Client: The target is a wheat (Triticum) peptidase C1A papain C-terminal domain-containing protein, possibly just one domain of it.

Target sequence: MAVAASVEAVNYLKTWRSIRLSVQELVDCNIENYGCNGGDYCYAFRYVKENGLTTESSYPYKARQGICRKLDKKVEGRISNFRYVRRDEDALEKAVAKQPVIVTVQGDHLQWYNRGIMDYKYDKRLTGWHAVLVVGYGTDSRGVKYWRIKNSWGKSWGEGGFGRIRRYVDDKRGALGIFVYRPVYPVLRT

Starting minibinder: MKWKLYNEEEITAIEAIIKKYDLDNASDKEVIKILSNFPYYVFLVDGKLKVIKEKDDQWIPVAEKE

This is the structural model for those sequences.
Amino acid sequence: MAVAASVEAVNYLKTWRSIRLSVQELVDCNIENYGCNGGDYCYAFRYVKENGLTTESSYPYKARQGICRKLDKKVEGRISNFRYVRRDEDALEKAVAKQPVIVTVQGDHLQWYNRGIMDYKYDKRLTGWHAVLVVGYGTDSRGVKYWRIKNSWGKSWGEGGFGRIRRYVDDKRGALGIFVYRPVYPVLRT
Amino acid sequence: MKWKLYNEEEITAIEAIIKKYDLDNASDKEVIKILSNFPYYVFLVDGKLKVIKEKDDQWIPVAEKE
């Protein structure tokens, strides 16, 4: 879900046109893309780089893997590459100033999130990793710095489908383990 | 004015902020810092600052600085 959302966002920033890309195509067609070691985003982004991605309407979501049925479908989402971000607060801030960035956080804390700035420390016992899109950053009225994230759980989750995670914490792994895995973003052709 | 503005219902608010903080003359870093305190998302895309906002479950364009 995060890969499709990141491509949608970068395309929107370049064109001012919204597109909805197929997550199901990634589920069905992104099987064993060779040449990647260990990164979920590497396989998905490599697929999108090589093949493009069709729209949600032409390749609807089914919540389970099916047969790849990309034949004769119009490709709307193309990227030229993808890039990793160094796992620290300054590097992520610089990257987010230029485009949304995928991060992976401990999703165990997201289930009950309602509002405010999440400030949970990395907990190695929590293994429910979840990818979200960082779309901005700021400082609240009390001086607390945060990342603004967009989640994939609908408008009823959090702050209208968005959330805030504390940034510049003392733990190098970041709040909710946000820097345990490398952040990543797609690059469009110009 | 060095800003391209979008959506009539957004123009009054964003123009007021641009004028109040003199964003025509501010650096990209200063613009990002200032606008981050408002309900906007600001990105530097291909050398241009693009300002968007969330409305009705969609991103909408607000402004673009050349």

Consultant: All structures here are computed, and every effect on binding is judged from a predicted interface rather than measured.

Client: What does F43M/P61I do to the binder?

Consultant: F43 sits on a strand against the target's L13, K98, Q99, P100 and V135, and P61 rests on the target's W16. The modelled interaction gets much weaker, with no reliable placement of the binder. Flexible methionine may fill that patch less well than a ring, though either change could be responsible.

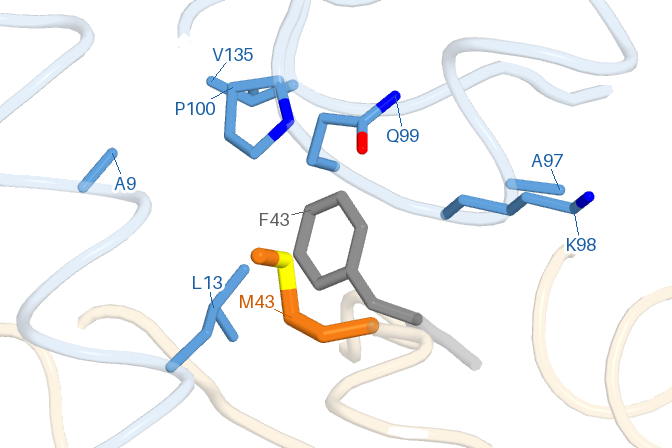
F43M overlaid on the parent pose near the target's L13, P100 and V135, with old side chains gray, new ones orange and target residues blue. These views use one predicted model apiece and draw its polar contacts as dashes; a bond that most other predictions lack is treated as absent in the text.

Client: And V51I/W59M/P61W?

Consultant: V51 grazes the target's W16, where P61 also lies. W59 covers the target's A9, Y12 and V135, and its backbone hydrogen-bonds to Y12. Predicted binding is far weaker, and the pose becomes uncertain. Shrinking one side chain while enlarging another on the same strand may spoil the fit.

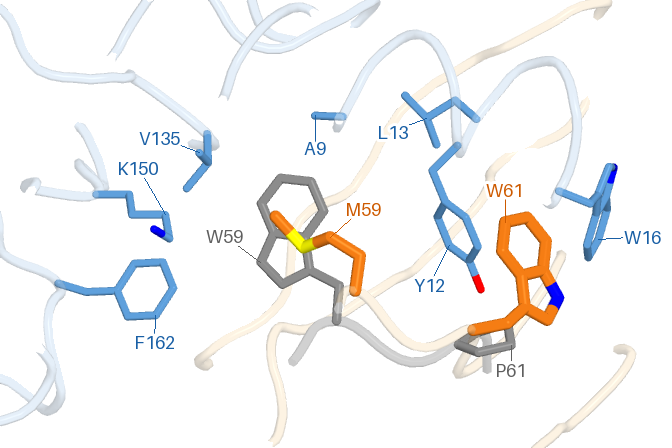
W59M/P61W beside the target's A9, Y12 and W16.

Client: What about E54R/D57T?

Consultant: E54 lies against the target's F162, and the loop residue D57 against its K155. The modelled interaction stays about the same, so the parent sequence, the best so far, is kept. R54 still meets F162 but brings positive charge near the target's K150, while T57 only brushes K155. Neither acid seems essential here.

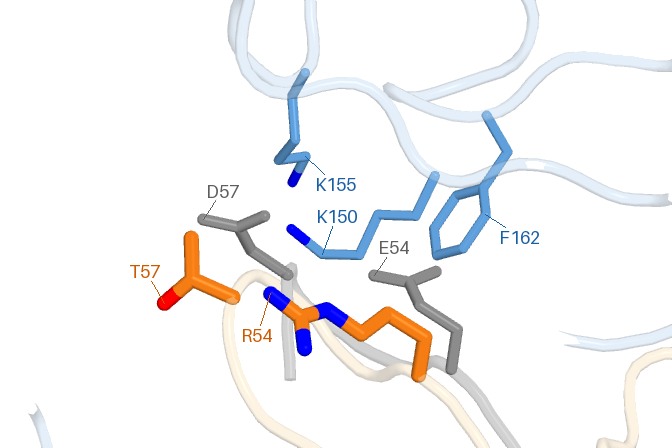
E54R/D57T with the target's K150, K155 and F162.

Client: How does K50Q/I52F/Q58R fare?

Consultant: K50 hydrogen-bonds to the target's L13 backbone and leans on W16. I52 contacts the target's Y12, L13 and W16, while Q58 has no steady partner. The modelled interaction gets much stronger, and this becomes the parent sequence.

F52 meets the same three residues, plausibly filling that hydrophobic patch more fully. Q50 keeps only the W16 contact, and R58 skims the target's S18 and R20. Elsewhere, binder S36 and N37 gain hydrogen bonds to the target's Y146 and T139, while D46 loses its salt bridge to the target's K14. No single change can take the credit.

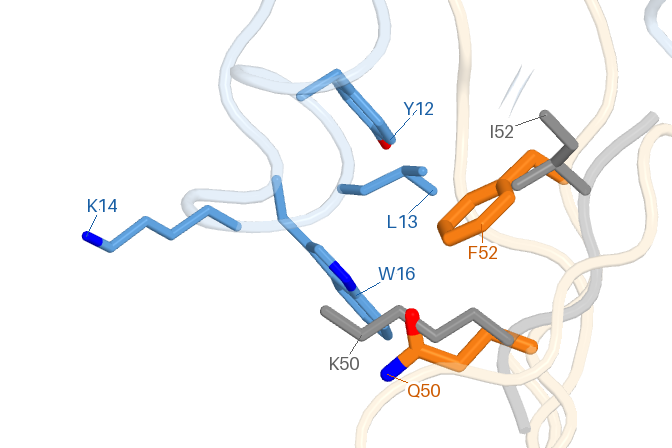
I52F and K50Q near the target's Y12, L13 and W16.

Client: What happens with Y6E/V42A/R58Y?

Consultant: Y6 rests on the target's W16, V42 grazes its A97, and R58 lightly meets S18 and R20. This variant is predicted to bind far more weakly and has no dependable pose. Glutamate is probably a poor substitute for a ring beside tryptophan, but the other changes may contribute.

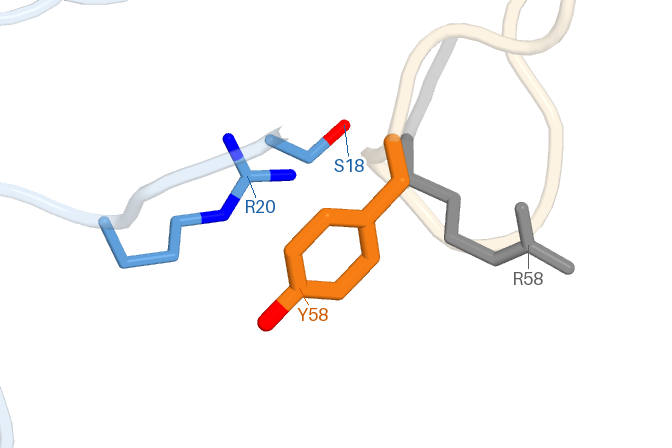
R58Y beside the target's S18 and R20.

Client: And W59L/P61S?

Consultant: W59 now contacts the target's A9, Y12 and L13, with its backbone bond to Y12, and P61 sits on W16. The modelled interaction weakens sharply, leaving no clear pose. Both replacements offer less nonpolar surface, which may loosen this strand.

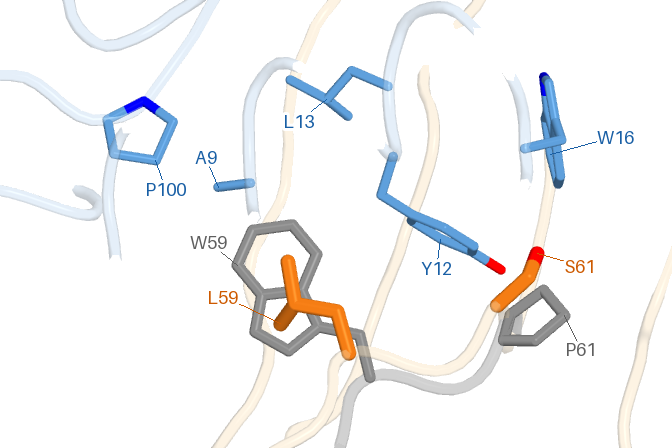
W59L/P61S near the target's Y12, L13 and W16.

Client: What about K33E/W59L?

Consultant: K33, on a helix, lies against the target's Y137, and W59 has the contacts just described. The modelled interaction gets stronger, and both changes enter the parent sequence.

E33 contacts the target's Y137 and G138 and forms a salt bridge with R167, which may outweigh its closeness to the acidic E93. L59 keeps the packing and backbone bond with Y12. Since leucine is tolerated here, P61S looks the likelier problem in the previous variant.

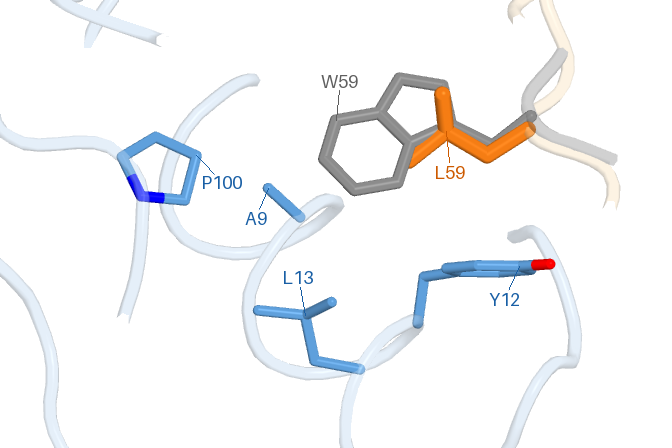
W59L with the target's A9, Y12 and L13.

Client: How about Y40D/L44Q/Q50R?

Consultant: Y40 makes a backbone hydrogen bond to the target's R148, L44 makes one to its A97, and Q50 touches W16. Computed binding becomes much weaker, and the binder finds no convincing position. Backbone bonds need no particular side chain, so the contacts don't explain this well. Losing two hydrophobic residues might disturb the binder's own fold.

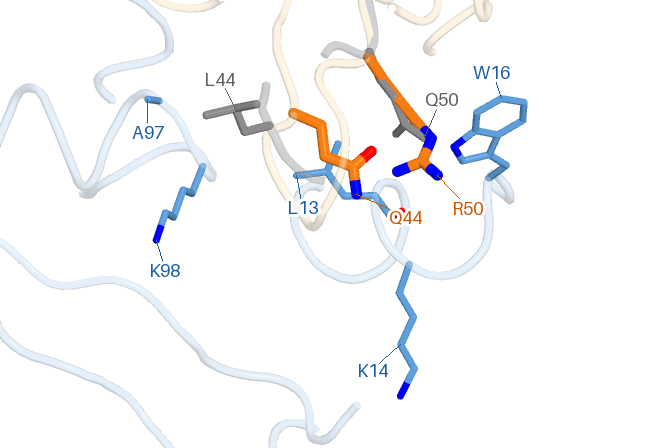
L44Q/Q50R overlaid on the parent pose near the target's L13, W16 and A97.

Client: What does F52I/P61L do?

Consultant: F52 spans the target's Y12, L13 and W16, and P61 adjoins W16. The modelled interaction gets weaker. I52 reaches only Y12. L61 keeps W16 and takes over the backbone bond to Y12 from L59, while binder Y6 loses W16. This suggests the larger ring suits position 52, although the proline change confounds the comparison.

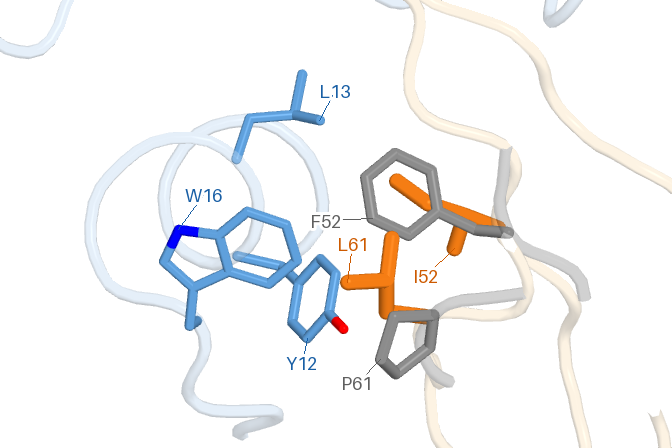
F52I/P61L against the target's Y12, L13 and W16.

Client: And I32N/S36F/Y41E?

Consultant: I32 contacts the target's A97 and Y137, S36 hydrogen-bonds to its Y137 and Y146, and Y41 covers V135 and F162. The prediction is a far weaker interaction, without a trustworthy pose. Two hydrophobic contacts turn polar and a small hydrogen-bonding residue turns bulky, and any of these could hurt.

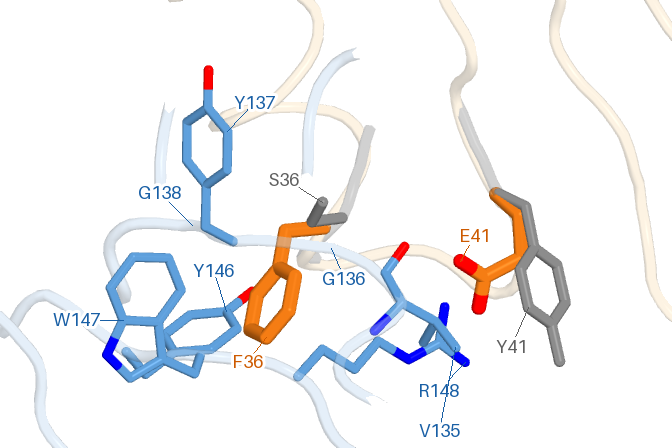
S36F/Y41E overlaid on the parent pose near the target's V135, Y137 and Y146.

Client: What about F38Y/F43L?

Consultant: F38, in a loop, only grazes the target's R148, whereas F43 fills the patch around L13, P100 and V135. Modelled binding weakens greatly, and no pose is well supported. F43L is the likelier cause, since it removes a ring with many neighbours.

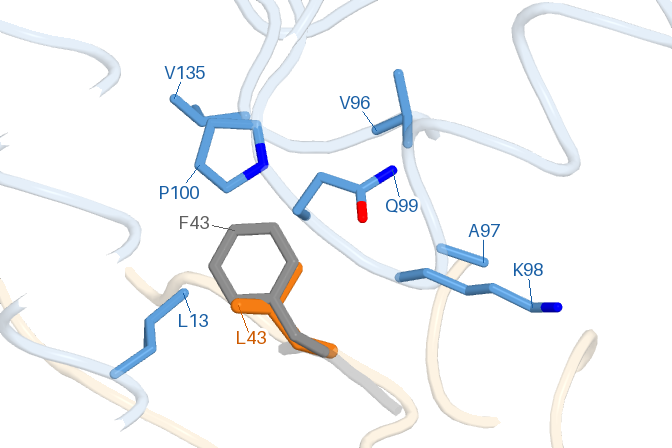
F43L among the target's L13, P100 and V135.

Client: How does I32M/K65R turn out?

Consultant: I32 touches the target's A97 and Y137, and K65 has no lasting contact. The modelled interaction strengthens, making this the parent sequence. M32 keeps both partners, and R65 stays unengaged. Binder E33 gains a hydrogen bond to the target's T139, and S36 settles against Y146. Methionine may let the helix seat better, though its effect isn't isolated.

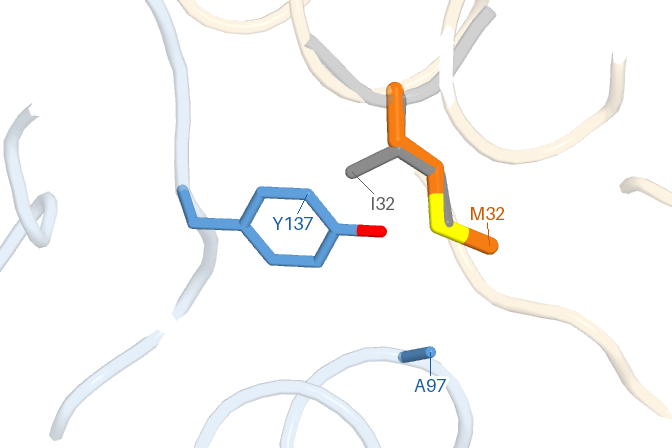
I32M beside the target's A97 and Y137.

Client: And F43W/L59N?

Consultant: F43 occupies its usual patch. L59 rests on the target's Y12, with backbone bonds to Y12 and S18. Predicted binding is much weaker, and the placement is unreliable. Tryptophan may be too large for the site, or asparagine too polar beside Y12.

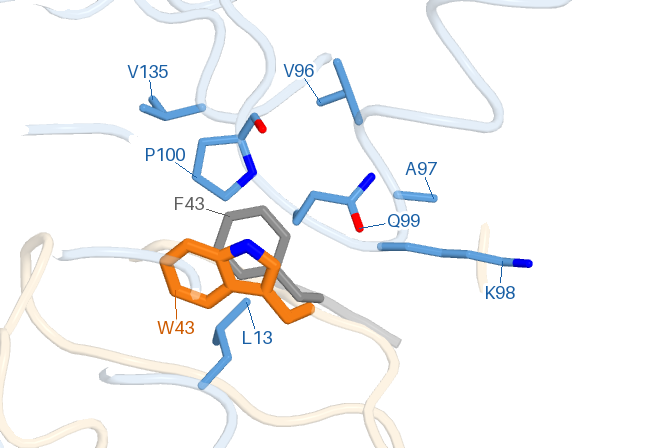
F43W overlaid on the parent pose near the target's L13, P100 and V135.

Client: What happens with Y41D/D57G?

Consultant: Y41 lies across the target's V135 and F162, and D57 now forms a salt bridge with its K155. The modelled interaction gets far weaker, with no settled pose. Aspartate probably suits that hydrophobic pair poorly, and glycine also gives up the salt bridge.

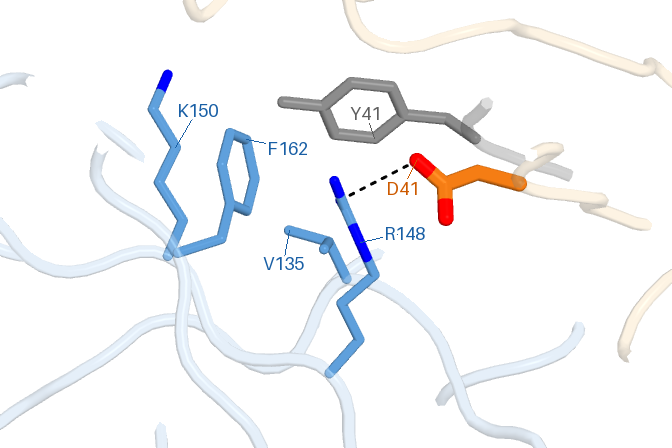
Y41D near the target's V135, R148 and F162.

Client: And P39M/Y41D/P61S?

Consultant: P39 brushes the target's R148, Y41 covers its V135 and F162, and P61 meets W16. Again the computed interaction is much weaker and the pose doubtful. Besides losing the tyrosine ring, the binder loses two prolines that may hold its shape.

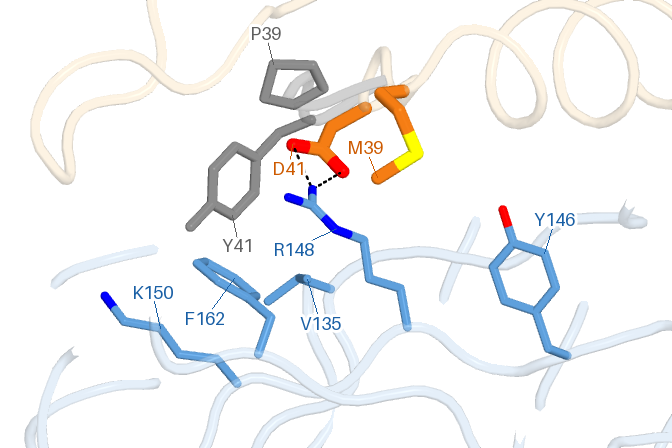
Y41D/P39M near the target's V135, R148 and F162.

Client: What about Y41D/P61S?

Consultant: Y41 and P61 start from those same contacts. A large weakening is predicted here too, with no credible pose, so P39M isn't needed for the loss. Each change also appears in another much weaker variant, leaving both suspect.

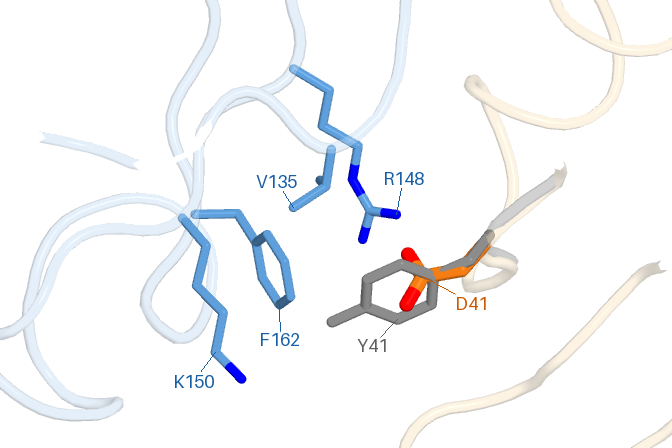
Y41D overlaid on the parent pose near the target's V135 and F162.

Client: Which design comes out best?

Consultant: The one carrying I32M/K33E/K50Q/I52F/Q58R/W59L/K65R. Its modelled interaction is much stronger than the starting design's, and its interface is confidently predicted.

Final sequence: MKWKLYNEEEITAIEAIIKKYDLDNASDKEVMEILSNFPYYVFLVDGKLQVFKEKDDRLIPVAERE

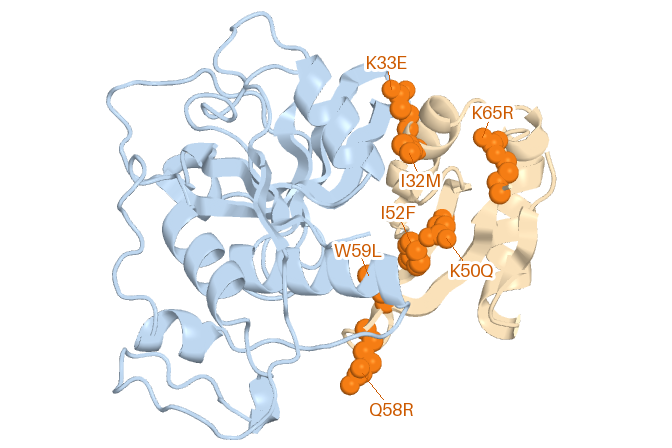
The final complex, with the target pale blue, the binder pale orange and changed side chains as orange spheres.

Client: So what does this target want from a binder?

Consultant: The predictions favor broad hydrophobic coverage: F43 at the target's L13, P100 and V135, Y41 over V135 and F162, and F52 across Y12, L13 and W16. Binder Y6 and P61 also cover W16, and leucine suffices at 59. Backbone hydrogen bonds from binder positions 40, 44 and 59 accompany this packing.

On the binder's helix, they favor methionine at 32 against the target's Y137, an acid at 33 facing R167, and small polar residues at 36 and 37 near T139 and Y146. Binder positions 54 and 57 appear more tolerant.

They disfavor acids at 41, resizing F43 and replacing P61. Every such variant has weaker predicted binding, though each also carries other changes.